Q: The target is the arginine repressor: MLGKEIGKDQRQKRIQDIILRESVSTQAELVKLLAKEGVQVTQATVSRDINELRLVRVPIGKGRHRYALAQYGGDSDIEEQLARLFQSFVQDVDRGENILVIRTADGHASGVALLLDRWKRDDIVGTLAGEDTIMVVARSTHDGESLMEEFNALMLG

The starting minibinder is: SDSDREVLKRMRKRLKKGYERDLEDLEFNKKHFPGSKSGQEEIKKLEKKMKKIEKMLAKIEARLAQ

Structure prediction before any mutation:
Amino acid sequence: MLGKEIGKDQRQKRIQDIILRESVSTQAELVKLLAKEGVQVTQATVSRDINELRLVRVPIGKGRHRYALAQYGGDSDIEEQLARLFQSFVQDVDRGENILVIRTADGHASGVALLLDRWKRDDIVGTLAGEDTIMVVARSTHDGESLMEEFNALMLG
Amino acid sequence: SDSDREVLKRMRKRLKKGYERDLEDLEFNKKHFPGSKSGQEEIKKLEKKMKKIEKMLAKIEARLAQ
Repeated sequence: MLGKEIGKDQRQKRIQDIILRESVSTQAELVKLLAKEGVQVTQATVSRDINELRLVRVPIGKGRHRYALAQYGGDSDIEEQLARLFQSFVQDVDRGENILVIRTADGHASGVALLLDRWKRDDIVGTLAGEDTIMVVARSTHDGESLMEEFNALMLG
Repeated sequence: SDSDREVLKRMRKRLKKGYERDLEDLEFNKKHFPGSKSGQEEIKKLEKKMKKIEKMLAKIEARLAQ
């Protein structure tokens, strides 16, 4: 067993094949299905794979969802993608009046900011991203407070 | 205002779905990885996250009840 686990590329390919064949709605289901194919990974590894593959959950009716590739773009998919990026890379959110400051893992600020821009929120005037910091300009102090609550929710759900 | 209530409802819906997912993941890890160090770390992470969700949902529910 000298490092003979399948590589990341092969594992991620199997994840893609699984979600095309089956309606997978949770990370735990994905771990279980991978195990059935002889691929033993933790849920933490699967979580990283989901982010790297940019998988989204899409509705399939009756309140049910399944994982799919992000090529199913749409406004509802943006919030799911933001939640994944916030949970993976956002370390802190703070606010002064109508300006929110988002701290990220190094090198991830621009990707998060890009999705914030694609969200097309009327209450966001604009964003500026560095290497590990995003400045978000809300239209008002009230909008800033509301966005702060939404960003905190994205970090959790 | 009406827009504030719609934001709260959207946040509630997202948080509830996230909570249910985290609960399923928690039970899965407890069942399949109880003696694993990485499994125990994931359980602790999920429990902490679920507690934060519960607190935020309680605040949202209180505001929606006003």

Every structure and outcome here comes from computation, not measurement.

Would a design changing the binder's arginine 10 to tyrosine, arginine 21 to proline and aspartate 22 to glutamate bind the target better or worse?

A: Worse, by prediction, so the starting design remains the baseline. Binder Arg10 forms salt bridges with target Glu79 and Glu150, which tyrosine cannot make. Binder Arg21 lies against target Arg57, while binder Asp22 has no steady partner. The variant has no reliable placement; lost charge pairing or a proline disrupting the first helix could be responsible.

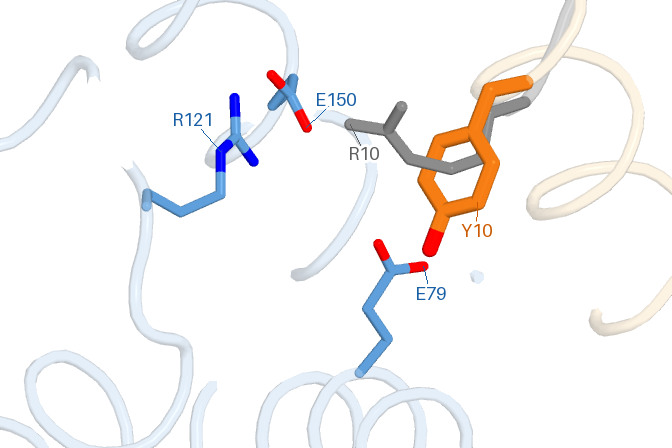
Arginine 10 to tyrosine on the baseline pose, with the old side chain gray, the new one orange and target Glu79, Arg121 and Glu150 blue. The close-ups each come from a single predicted structure, whose polar contacts are dashed; the description keeps to bonds found in a majority of the models.

Q: In the model, does aspartate 25 to serine tighten or loosen the complex?

A: Neither; predicted binding is about the same, and the baseline stays. Binder Asp25 touches and hydrogen bonds to target Gln43. That contact may matter little, though the variant's pose is too uncertain to show what serine does.

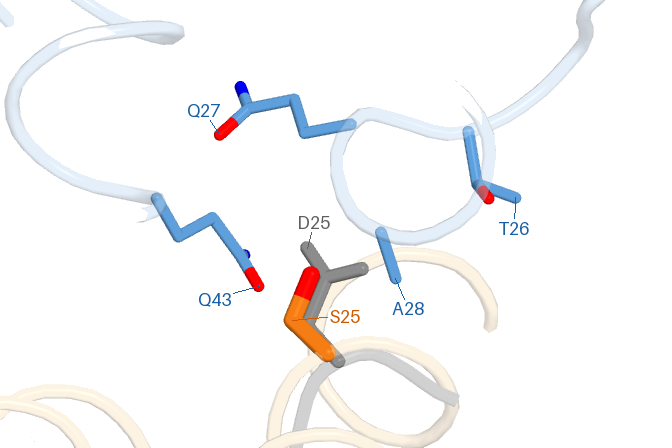
Aspartate 25 to serine, overlaid near target Gln27, Ala28 and Gln43.

Q: Would methionine 11 to isoleucine, lysine 49 to glycine and arginine 63 to histidine tighten or loosen the grip?

A: Loosen it, the model predicts, so they are dropped. Binder Met11 rests on target Glu149, Glu150 and Ala153, binder Lys49 touches target Leu156 and hydrogen bonds to its backbone, and binder Arg63 pairs with target Glu149. Any of these contacts could suffer, but no dependable pose shows which.

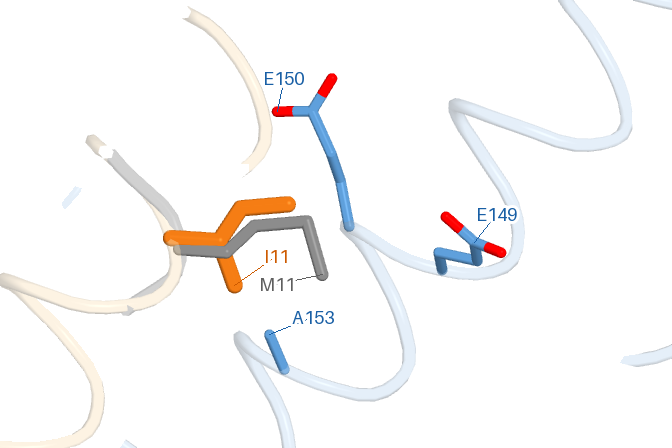
Methionine 11 to isoleucine, overlaid near target Glu149, Glu150 and Ala153.

Q: Would the arginine 14 to tyrosine design bind better or worse than the baseline?

A: Better in the prediction, and it becomes the baseline. Binder Arg14 forms salt bridges with target Glu79 and Glu80 and touches Glu79 and Gly157. Tyrosine instead lies against target Glu79, Glu150, Ala153 and Leu154, and hydrogen bonds to Glu150. Its ring plausibly suits this partly nonpolar patch, and its hydroxyl the acidic edge. The binder also shifts, and its Lys13 gains a salt bridge with target Asp77.

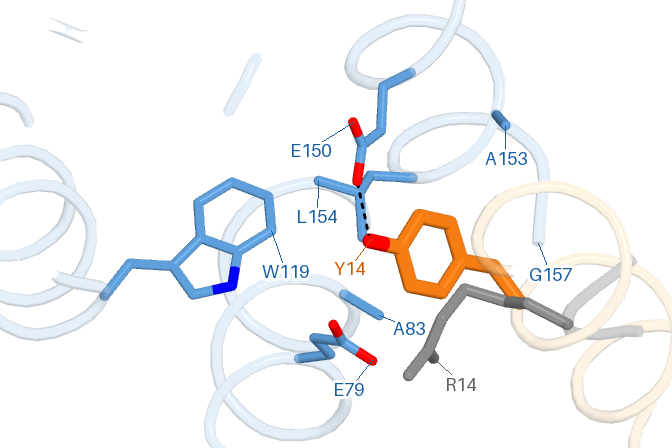
Arginine 14 to tyrosine, with target Glu79, Glu150, Ala153 and Leu154.

Q: Do arginine 10 to histidine and arginine 21 to asparagine tighten or loosen the modelled complex?

A: They loosen it greatly in the model, and neither is kept. Binder Arg10 bridges target Glu79 and Glu150. In the shifted baseline, binder Arg21 hydrogen bonds to target Gln87 and the Gly157 backbone, despite lying against the target's like-charged Arg84. Shorter, largely neutral replacements may miss these partners, though their positions are uncertain.

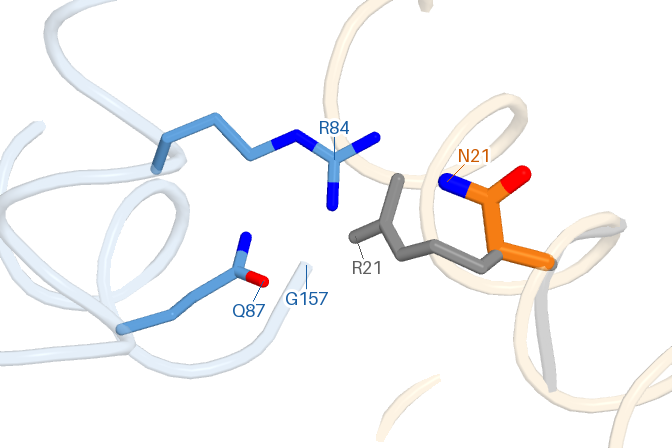
Arginine 21 to asparagine, overlaid near target Arg84, Gln87 and Gly157.

Q: Would tyrosine 14 to glutamate strengthen or weaken the grip?

A: It is predicted to weaken it sharply, so binder Tyr14 stays. No clear pose emerges, but glutamate would remove the ring from target Ala153 and Leu154 and probably repel Glu79 and Glu150.

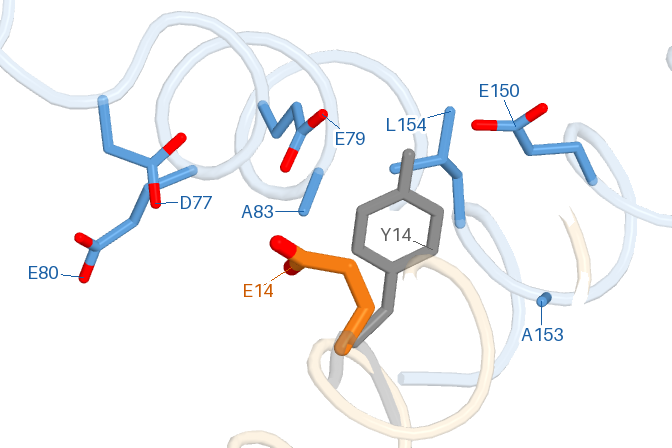
Tyrosine 14 to glutamate, overlaid near target Glu79, Glu150, Ala153 and Leu154.

Q: Would glycine 18 to arginine give better or worse binding?

A: Far worse predicted binding, so glycine remains. Binder Gly18 only grazes target Gly157. The variant cannot be placed reliably, but there may simply be too little room for a long side chain.

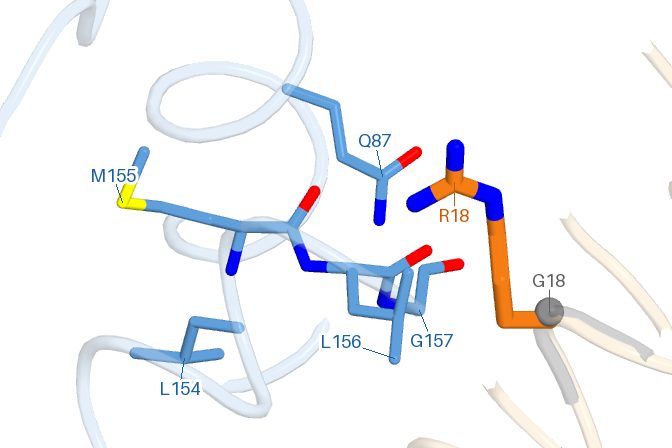
Glycine 18 to arginine, overlaid near target Gln87, Leu156 and Gly157.

Q: In the model, do aspartate 4 to lysine and valine 7 to isoleucine tighten or loosen the complex?

A: The modelled complex is much looser, and the baseline holds. Binder Asp4 hydrogen bonds to target His142, and binder Val7 sits against target Ser146 and Glu150. Reversed charge or added bulk might disturb these contacts, but the changes come together and leave the pose unresolved.

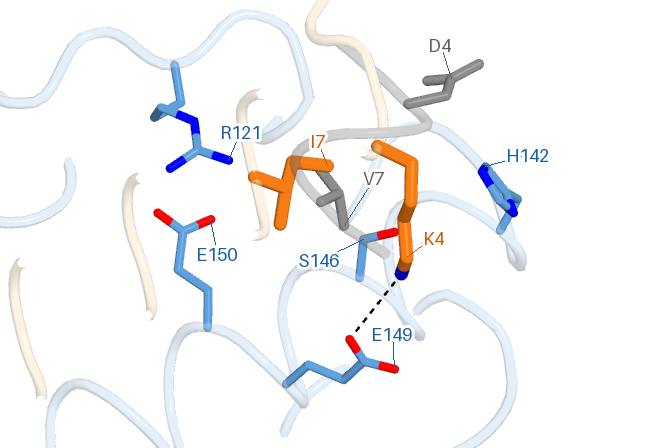
Valine 7 to isoleucine and aspartate 4 to lysine, with target His142, Ser146 and Glu150.

Q: Would arginine 10 to tryptophan, glycine 18 to glutamine and lysine 49 to valine tighten or loosen the grip?

A: Loosen it considerably, by prediction, so all are discarded. Tryptophan cannot keep the salt bridges to target Glu79 and Glu150, glutamine may crowd target Gly157, and valine's side chain cannot hydrogen bond to the target's Leu156 backbone. Without a trustworthy pose, each is only a possible cause.

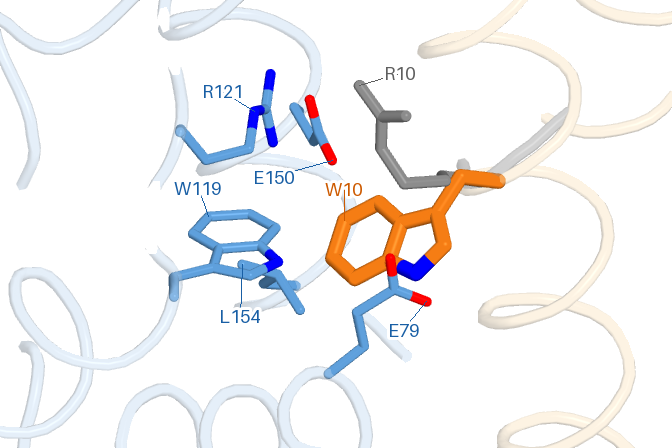
Arginine 10 to tryptophan, overlaid near target Glu79, Trp119, Arg121 and Glu150.

Q: Would a design with aspartate 4 to histidine and tyrosine 14 to asparagine bind better or worse?

A: Far worse, the model says, and it is set aside. Its placement is unclear. Asparagine is probably too small to cover target Ala153 and Leu154 as tyrosine does, and the hydrogen bond from binder Asp4 to target His142 may also go.

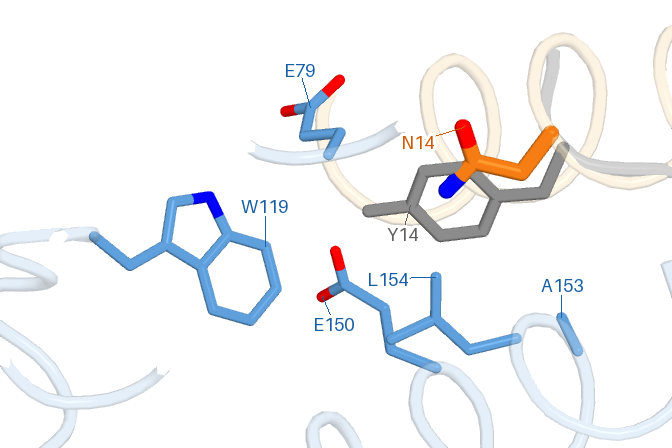
Tyrosine 14 to asparagine, overlaid near target Glu150, Ala153 and Leu154.

Q: Do leucine 15 to methionine and lysine 52 to glutamine tighten or loosen the modelled complex?

A: Neither; predicted binding is about level, so the baseline stands. Binder Met15 meets target Ala153 and Leu156 as leucine does, and binder Gln52 keeps lysine's contact with Leu156. Both replacements seem to supply comparable packing.

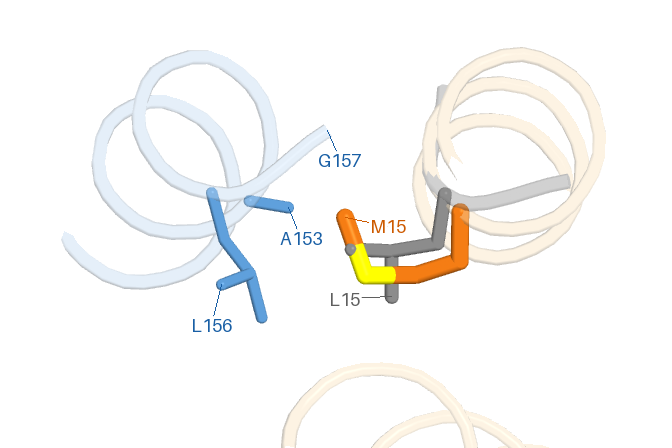
Leucine 15 to methionine, with target Ala153, Leu156 and Gly157.

Q: Would valine 7 to threonine, lysine 9 to leucine and phenylalanine 33 to leucine tighten or loosen the grip?

A: Tighten it, in the prediction, and all three enter the baseline. Binder Thr7 touches target Ser146 and Glu150 as valine does, and its hydroxyl may suit those polar neighbours. Binder positions 9, in the first helix, and 33, in the loop, have no steady target contact before or after, and binder Arg10 stops packing against target Glu79. The contacts do not explain the gain.

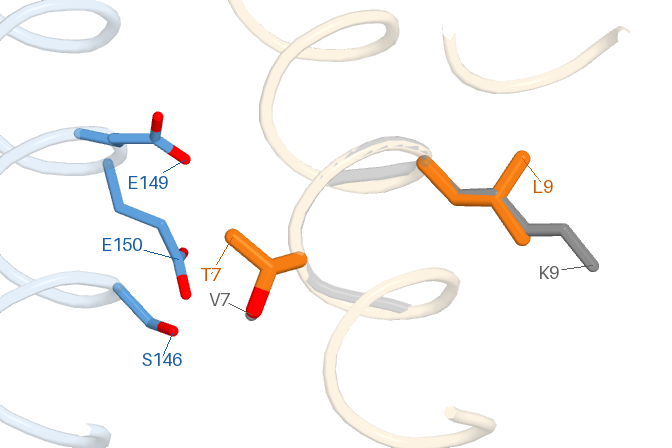
Valine 7 to threonine and lysine 9 to leucine, with target Ser146, Glu149 and Glu150.

Q: Would the glutamate 6 to alanine design bind the target better or worse than the baseline?

A: Neither; binding is predicted to be about the same, and the change is not adopted. The pose shifts, but neither side chain at binder position 6 steadily engages the target.

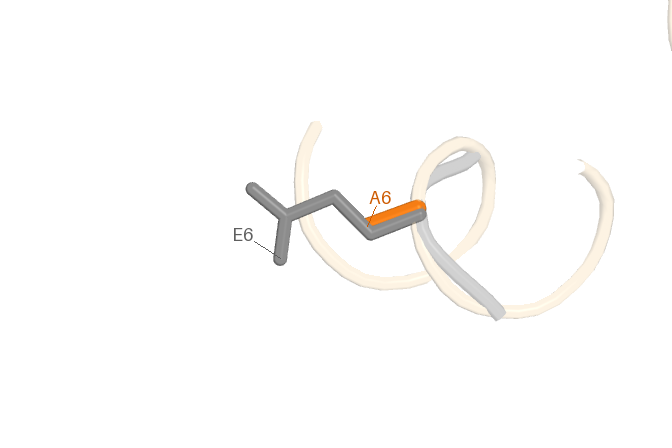
Glutamate 6 to alanine, with no target residue close enough to draw.

Q: In the model, do arginine 10 to tyrosine, tyrosine 14 to phenylalanine and arginine 21 to asparagine tighten or loosen the complex?

A: They loosen the modelled complex greatly and are rejected. Target Glu150 would lose both its salt bridge with binder Arg10 and its hydrogen bond with binder Tyr14. Binder Arg21's bond to the target's Gly157 backbone is also at risk. The pose is uncertain, and the missing hydroxyl cannot be blamed alone.

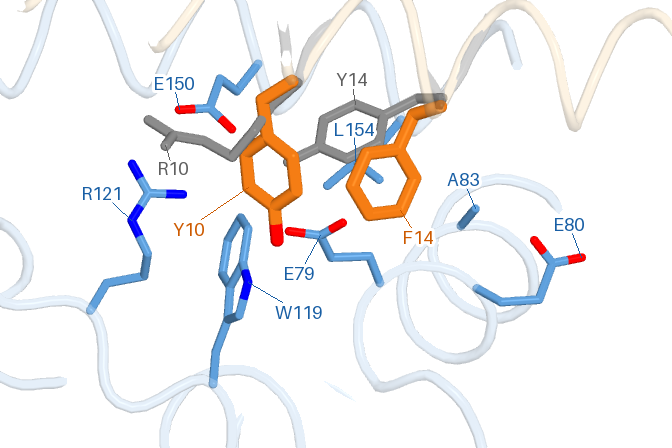
Tyrosine 14 to phenylalanine and arginine 10 to tyrosine, overlaid near target Glu79, Arg121, Glu150 and Leu154.

Q: Would tyrosine 14 to arginine strengthen or weaken the grip?

A: The predicted grip is far weaker, so tyrosine stays. Restoring arginine gives no convincing pose. Although positive charge should suit the nearby acids, it apparently cannot replace the ring's fit against target Ala153 and Leu154 and the hydroxyl's bond to Glu150.

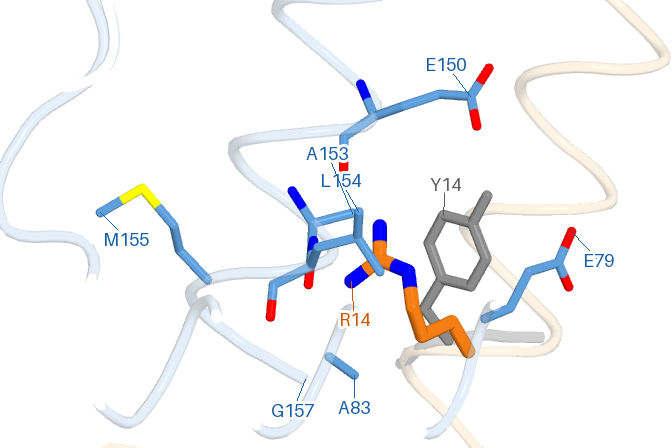
Tyrosine 14 to arginine, overlaid near target Glu79, Glu150, Ala153 and Leu154.

Q: Would a design with glutamate 6 to alanine and aspartate 22 to alanine bind better or worse?

A: Better, by prediction, and both are kept. Neither position steadily contacts the target before or after, so direct contacts offer no explanation. The pose shifts, and binder Arg10 loses its packing against target Glu150 but keeps the salt bridge. Since binder Ala6 alone makes little difference, Ala22 or the pairing appears responsible, perhaps by stabilizing the helix or reducing negative charge near an acidic surface.

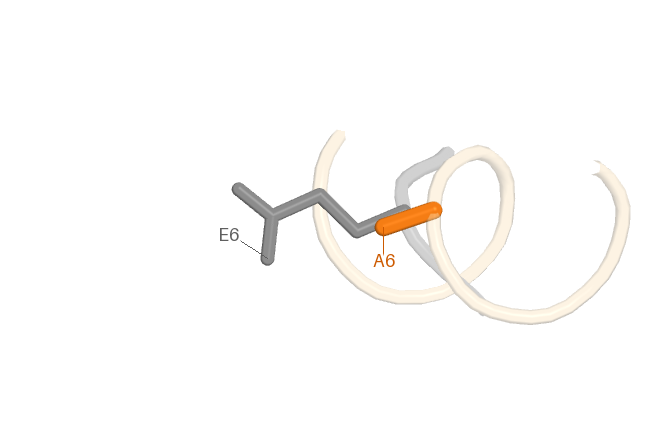
Glutamate 6 to alanine, with no target residue near enough to show.

Q: Which design is best overall?

A: The one carrying Ala6, Thr7, Leu9, Tyr14, Ala22 and Leu33: SDSDRATLLRMRKYLKKGYERALEDLEFNKKHLPGSKSGQEEIKKLEKKMKKIEKMLAKIEARLAQ

Its predicted binding is far better than the starting design's, with moderate confidence in the modelled interface.

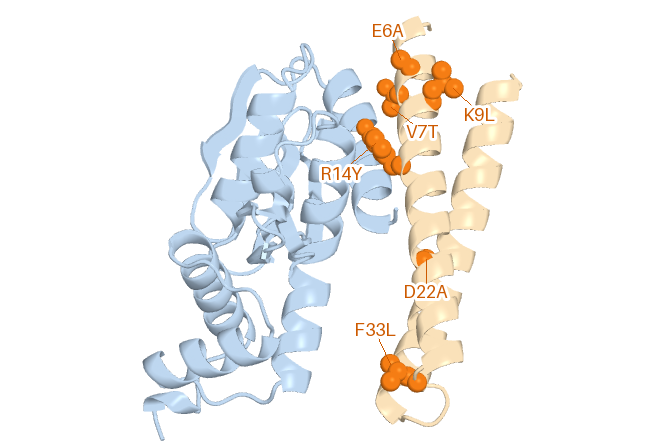
The whole final complex, with the target pale blue, the binder pale orange and side chains that differ from the start as orange spheres.

Q: What does this target want from a binder?

A: The predictions favor covering target Ala153, Leu154 and Leu156 while pairing with the surrounding acids. Binder position 14 does best with tyrosine, which offers both a ring and a hydrogen bond to target Glu150. Binder Met11, Leu15, Ile53 and Met56 add nonpolar packing, and methionine at 15 with glutamine at 52 is tolerated.

Around that patch, the favored design places positive side chains: binder Arg10 pairs with target Glu150, Lys13 with target Asp77 and Glu79, Lys17 with target Glu80, and Arg63 with target Glu149. Binder Arg21 and Lys49 hydrogen bond to the target's Gly157 backbone, and binder Asp4 to target His142.

The predictions argue against glutamate or arginine at binder position 14 and bulk at 18. Designs replacing binder Asp4, Arg10, Arg21 or Lys49 also fare worse, though always alongside other changes, so their individual importance remains an inference.